Student: Which surface of the target, a DUF3144 domain-containing protein from Thiotrichaceae, does this 87-residue minibinder cover?
The target is: MSKKQSSSQDNDPEFWDLAEKFIELANTSVDTSDLGKVGAAMLYAAARFNTFVVAASSLDRKEFIEDADDTMDYLSKQFRHMLGDNLRDFKDNYKVYIKHDDEQPE
The starting design is: SRREDRERALRMLEEARRVKEEKGPMSEEFRRRFREAVEYTLELVATDRGLLSLLAPALYARAFLGAGGDVSEDLELLIKRARRALR

Co-folded model of the target and the binder:
């Protein structure tokens, strides 16, 4: 599940190190659970923690509620962009990332 | 003053938007200007509670700039919130 490094000037290794730690936790968690449950849990955790970030950055409850549509729109679009990038990466590198047991040994 | 600082933040964001429209969202000049505007915004939020609604968008913008992503959505949200703070 490695992500190819961009050659751009905006390479922030701390961001990618954090992302790798979350992915590593997910990969090890599959051993005591399953892919579907771990994936769903990651989606929930992302929603919950990012809601906290927005709430903690709001002046009060009223502002948090008033901005809820903006919050939903922003976070959904950001996730959509990241998901789209990863779908393209997996399309282009499928055989590198995915090995099926016993079905296709090449 | 706080109002002058808020106006400066908005001008920096709007100038970054102008550069984005001219040179594209992945251009080095746009991203440099936007990063400067984001860092200035983060500095102001530390002492101006009227700008608190810009904190999360600015933190996300800085993170996604560092990740090499398209930050057009971040820019628009920051402009929207900066304008609100000046009304």
């Amino acid at each position: 599940m490695s992500k190819k490094q961009s050659s751009s000037q905006d390479n922030d290794p701390e961001f990618w190190d954090l992302a790798e730690k979350f992915i590593e936790l997910a990969n090890t968690s599959v051993d005591t659970s399953d892919l579907g449950k771990v994936g769903a849990a990651m989606l929930y955790a992302a929603a919950r923690f990012n809601t906290f970030v927005v709430a903690a950055s709001s002046l009060d409850r009223k502002e948090f509620i008033e901005d809820a549509d903006d919050t939903m729109d922003y976070l959904s679009k950001q996730f959509r962009h990241m998901l789209g990038d990863n779908l393209r990466d997996f399309k282009d590198n499928y055989k590198v990332y995915i090995k099926h047991d016993d079905e296709q040994p090449e | 003053s706080r109002r002058e600082d808020r106006e400066r933040a908005l001008r920096m964001l709007e100038e970054a938007r102008r550069v984005k429209e001219e040179k594209g969202p992945m251009s080095e000049e746009f991203r440099r200007r936007f990063r400067e505007a984001v860092e200035y915004t983060l500095e102001l939020v530390a002492t101006d509670r009227g700008l608190l609604s810009l904190l999360a968008p600015a933190l996300y913008a800085r993170a996604f700039l560092g990740a090499g992503g398209d930050v057009s959505e971040d820019l628009e949200l920051l402009i929207k919130r900066a304008r609100r703070a000046l009304r």

Tutor: It covers a mostly helical face with hydrophobic and acidic patches, plus a loop near the N-terminus. All structures and binding outcomes here come from computer prediction, with nothing measured experimentally.

Student: Take Thr41→Val with Asp74→Ser. Binder Thr41, in helix 2, has no steady target contact, while Asp74, in helix 4, hydrogen-bonds to target Tyr74 and Gln78.

Tutor: This variant is a better predicted binder and becomes the reference. Ser74 keeps the bond and packing with Tyr74, and the backbone of binder Asp70 now bonds to Gln78, though binder Arg84 loses its salt bridge to target Glu63. A small, neutral residue may fit better here, but Val41, still away from the target, could also contribute.

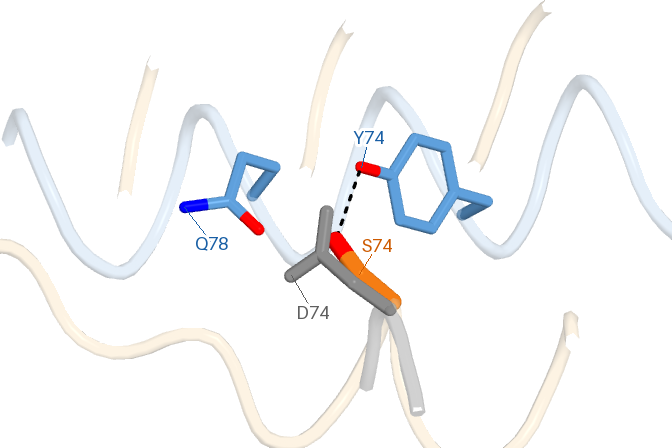
Binder Asp74→Ser near target Tyr74 and Gln78, with the old side chain gray, the new one orange and target residues blue. Only one of the repeated predictions is pictured each time, with dashes for its possible hydrogen bonds; the text follows the consensus of the predictions, so the two can differ.

Student: What about Leu52→Ser in helix 3? The leucine rests against target Ser57, Ser58 and Leu59.

Tutor: It gives a far better predicted binder, the new reference. Ser52 still touches Leu59 and adds a hydrogen bond to target Glu63. A small hydroxyl probably suits that carboxylate better than a hydrocarbon does.

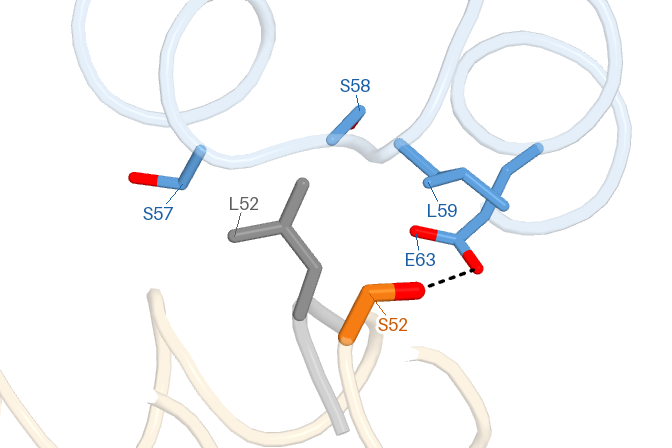
Binder Leu52→Ser with target Ser57, Ser58, Leu59 and Glu63.

Student: And Pro57→Trp, where the helix 3 proline only grazes target Tyr74?

Tutor: That is expected to hurt. The tryptophan reaches target Val54, Thr71 and Tyr74, but hydrogen bonds from binder Asp70 to target Gln78 and binder Glu73 to target His81 disappear. Its bulk may unsettle the neighboring contacts.

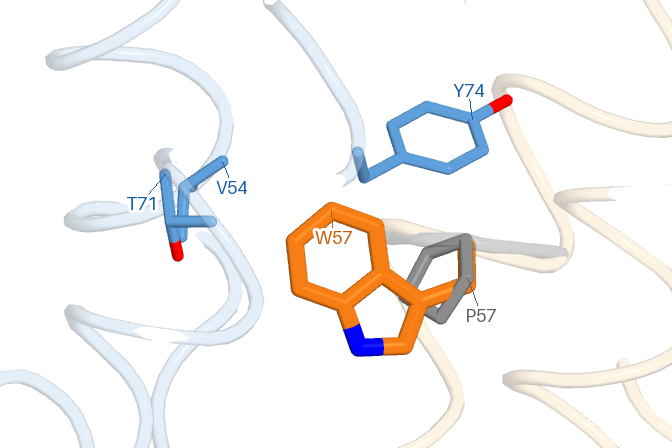
Binder Pro57→Trp with target Val54, Thr71 and Tyr74.

Student: Binder Glu28, in helix 2, lies against target Gln9. What does Glu28→Met do?

Tutor: It is predicted to be neutral, so the reference stays. Methionine makes no lasting contact, suggesting that this one matters little.

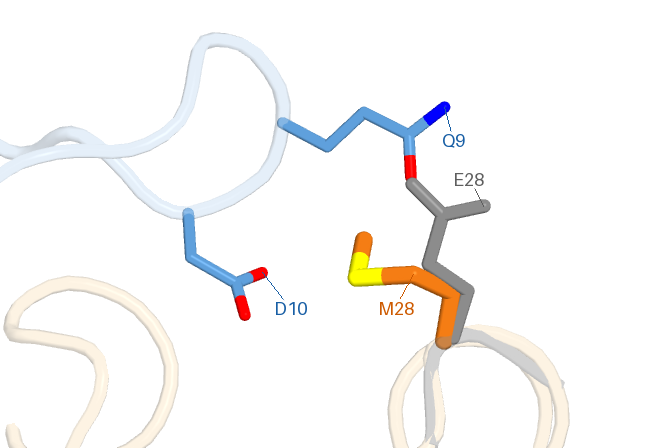
Binder Glu28→Met with target Gln9 and Asp10.

Student: Suppose Glu28→Gln comes with Tyr60→Met. Tyr60, in helix 3, hydrogen-bonds to target Asn50 and packs against Val53, Tyr74 and Leu75.

Tutor: The pair is predicted to be deleterious. Gln28 only brushes target Ser8 and Gln9, and Met60 retains just Val53 and Leu75. Since position 28 tolerates methionine, the likelier cause is losing tyrosine's hydroxyl and ring.

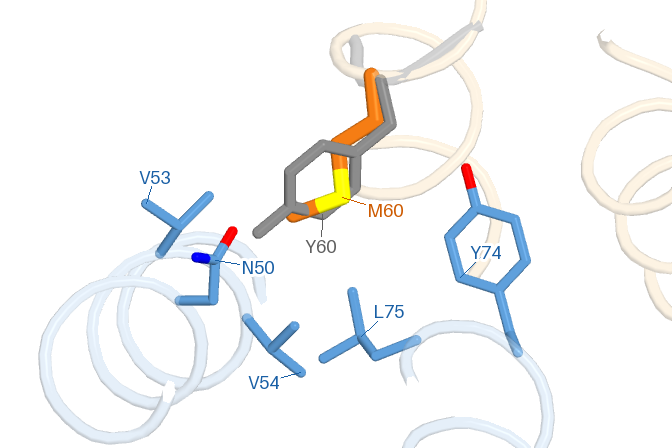
Binder Tyr60→Met with target Asn50, Val53, Val54, Tyr74 and Leu75.

Student: How about Phe64→Asn with Asp70→Gln? Phe64, in helix 3, covers target Gln78 and Met82, and the loop residue Asp70 bonds to Gln78 through its backbone.

Tutor: The result is a poorer predicted binder. Gln70 keeps that bond and touches target His81, but Asn64 hardly reaches the target, and binder Ser74 loses its hydrogen bond. Lost hydrophobic cover on Met82 is a plausible cause, though neither mutation is seen alone.

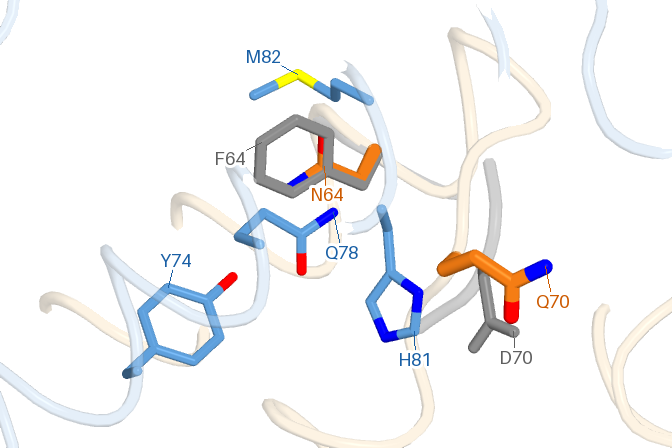
Binder Phe64→Asn and Asp70→Gln with target Tyr74, Gln78, His81 and Met82.

Student: Consider Ser74→Gln with Arg81→Lys in helix 4. The serine bonds to target Tyr74, and the arginine packs and forms a salt bridge with target Asp67.

Tutor: Together they are expected to hurt. Gln74 bonds to target Gln78 instead, and Lys81 pairs with target Asp67 and Asp70. The charge pairing survives, so the cost may lie in lost contact with Tyr74 or in arginine's lost packing.

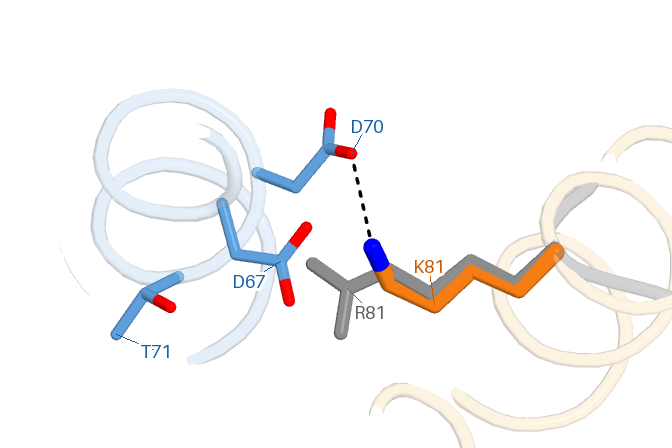
Binder Arg81→Lys with target Asp67, Asp70 and Thr71.

Student: What of Arg49→Ala, in a binder loop that leans on target Leu59?

Tutor: The predicted effect is neutral. Alanine scarcely touches Leu59, so the long side chain seems dispensable.

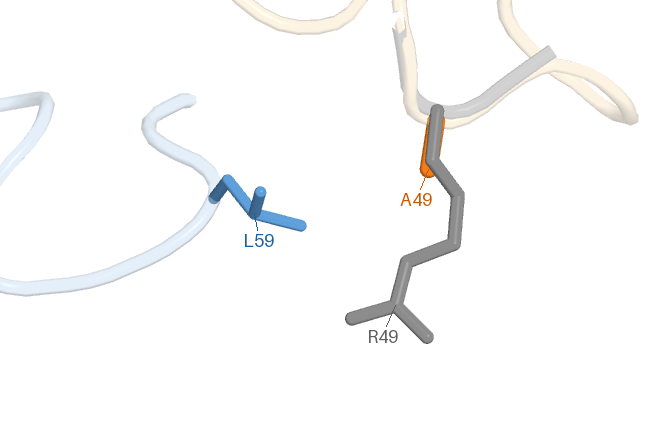
Binder Arg49→Ala with target Leu59.

Student: And Ala56→Gly? This helix 3 methyl group sits against target Val54.

Tutor: It is expected neither to help nor to hurt. Glycine leaves Val54 and just skims target Ser57, so the methyl apparently adds little.

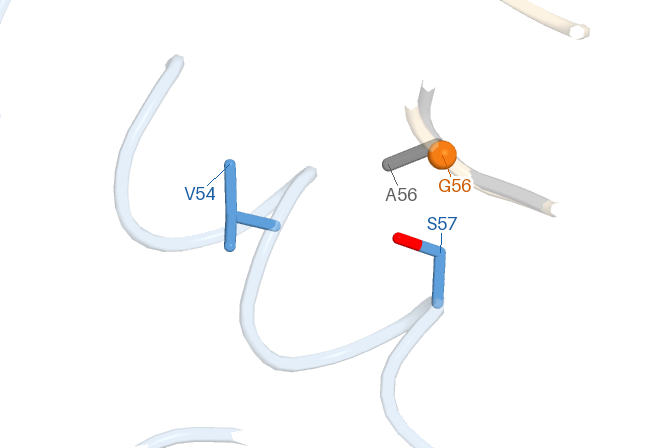
Binder Ala56→Gly with target Val54 and Ser57.

Student: In helix 4, Leu77 contacts target Asp70 and Tyr74. How does Leu77→Ile fare?

Tutor: Predicted binding is about the same. Isoleucine stays on Tyr74 while binder Lys80 packs against target Asp70, so either hydrophobic shape seems to serve.

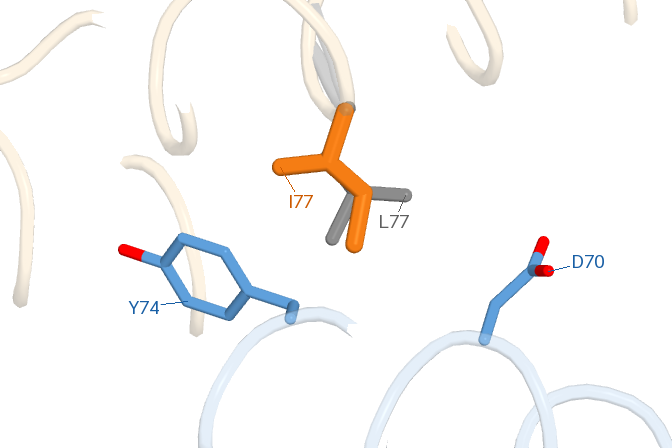
Binder Leu77→Ile with target Asp70 and Tyr74.

Student: What about Ser52→Lys with Ser53→Tyr? Ser52 touches target Leu59 and bonds to Glu63, while its neighbor barely meets target Glu63 and Asp67.

Tutor: This variant is a poorer predicted binder. Lys52 lies along target Ser57, Ser58 and Leu59, as leucine does, without bonding to Glu63. Tyr53 packs on Glu63 and makes a backbone hydrogen bond there, but binder Arg81 loses its salt bridge to Asp67. Larger residues may crowd this corner.

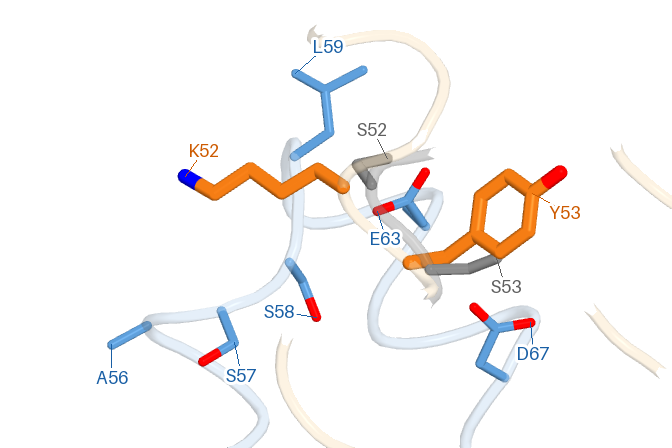
Binder Ser52→Lys and Ser53→Tyr with target Ala56, Ser57, Ser58, Leu59, Glu63 and Asp67.

Student: Leu55, in helix 3, rests on target Ser57. What happens with Leu55→Ile?

Tutor: The mutation is predicted to be neutral. Isoleucine keeps that contact, which probably does not depend on exact branching.

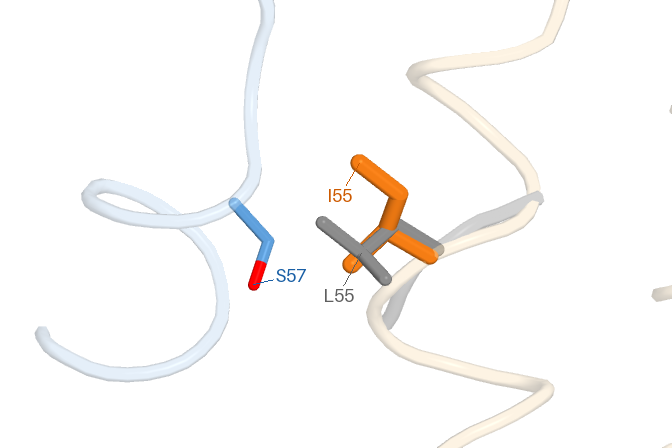
Binder Leu55→Ile with target Ser57.

Student: And Arg31→Leu, in helix 2, where arginine forms a salt bridge with target Asp10?

Tutor: Little change in binding is expected. Leucine has no steady contact, but binder Arg35 also pairs with Asp10, which may make this bridge redundant.

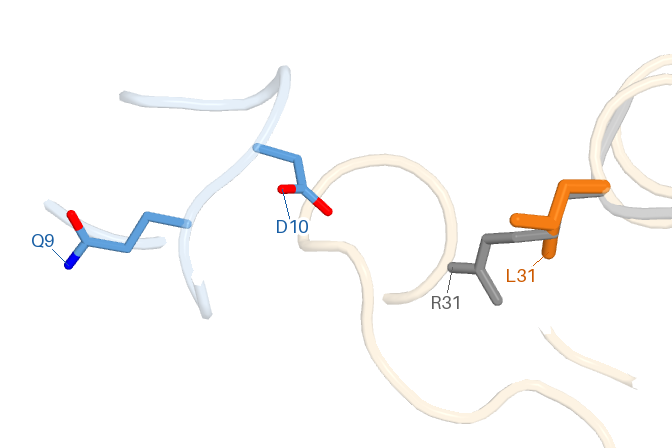
Binder Arg31→Leu with target Gln9 and Asp10.

Student: Gly66, in helix 3, makes a backbone-to-backbone hydrogen bond with target Asp12. What does Gly66→Ser do?

Tutor: It comes out neutral in the prediction. The bond needs no particular side chain and persists, while serine's added packing on Asp12 brings no evident gain.

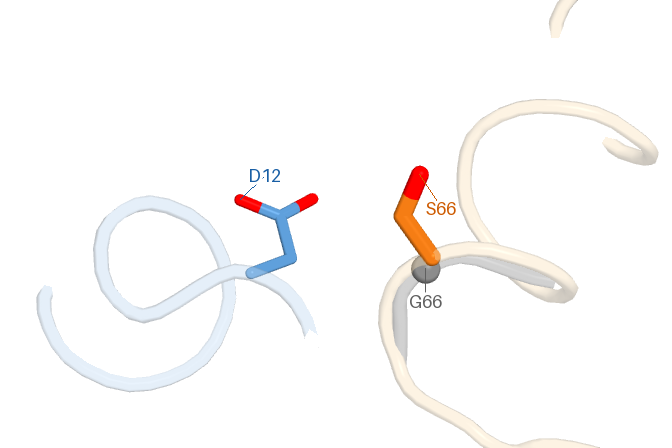
Binder Gly66→Ser with target Asp12.

Student: How about Ala63→Pro, in the same helix, where alanine lightly touches target Phe15?

Tutor: That is predicted to be strongly deleterious. Proline packs against target Phe15 and Trp16, but the binder shifts, and its Ser52 leaves target Leu59 and Glu63 for the backbone of Ser57. Proline lacks the amide hydrogen used in helical bonding, so it may distort helix 3.

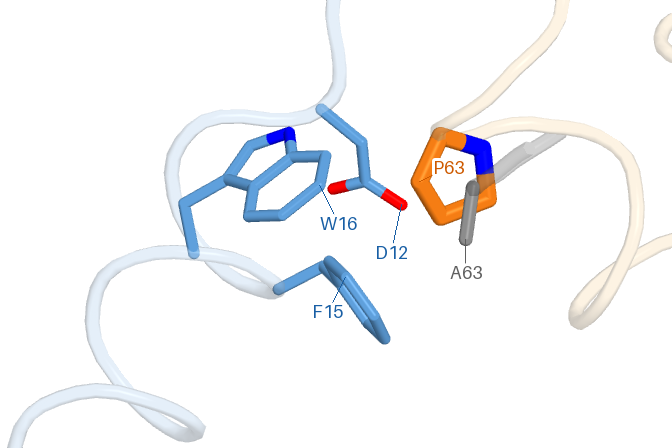
Binder Ala63→Pro with target Asp12, Phe15 and Trp16, the old binder laid onto the new pose.

Student: Take Ala56→Leu with Ser74→Phe. The alanine touches target Val54, and the serine bonds to target Tyr74.

Tutor: They make a far poorer predicted binder. Leu56 contacts target Val53 and Val54, and Phe74 contacts Tyr74 and Gln78 without the hydrogen bond. Binder Tyr60 loses Val53, and binder Glu73 loses Tyr74. Either large residue could be pushing its neighbors away.

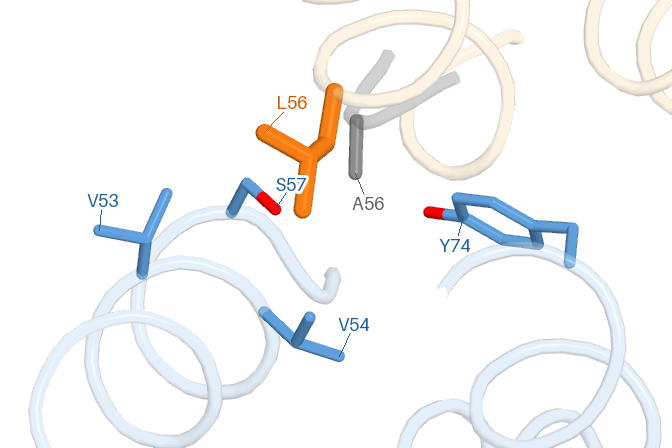
Binder Ala56→Leu with target Val53, Val54, Ser57 and Tyr74.

Student: And Ser52→Ala with Arg84→Met? Ser52 bonds to target Glu63, and Arg84, in helix 4, forms a salt bridge with target Asp67.

Tutor: The combination is expected to hurt. Ala52 keeps only Leu59, and Met84 has no steady contact. Both polar links to the acidic patch vanish, and either loss could be responsible.

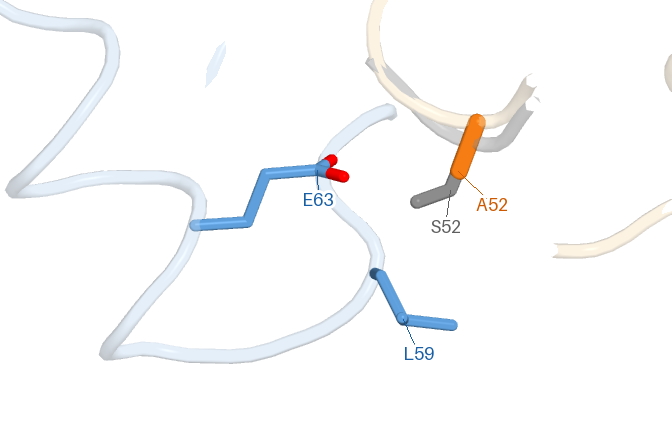
Binder Ser52→Ala with target Leu59 and Glu63.

Student: Which design is best overall?

Tutor: The one carrying Thr41→Val, Asp74→Ser and Leu52→Ser, a far better predicted binder than the start, with a confidently modelled interface.
Its sequence is: SRREDRERALRMLEEARRVKEEKGPMSEEFRRRFREAVEYVLELVATDRGLSSLLAPALYARAFLGAGGDVSESLELLIKRARRALR

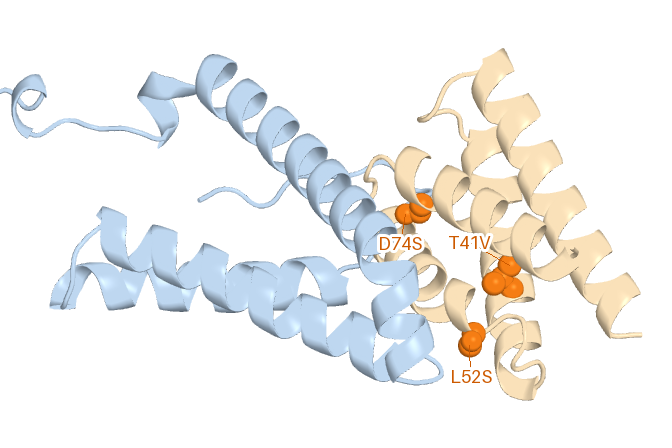
The final complex, with the target pale blue, the binder pale orange and side chains that differ from the start as orange spheres.

Student: So what does this target want from a binder?

Tutor: The predictions favor a small hydrogen-bonding residue at binder position 52, facing target Glu63, the clearest single gain. Evidence from paired mutations also favors serine at 74 against target Tyr74, tyrosine at 60 reaching Asn50 and the nearby hydrophobic patch, and phenylalanine at 64 over Met82. In the model, binder Ala67 rests on target Phe15 and Trp16, while Lys80, Arg81 and Arg84 complement target Asp67 and Asp70.

Binder positions 28, 31, 49, 55, 66 and 77 each tolerate a substitution, and 56 accepts glycine. The predictions disfavor proline at 63, tryptophan at 57 and, less certainly, large residues at 52, 53, 56 and 74, where extra contacts tend to come at the expense of existing ones.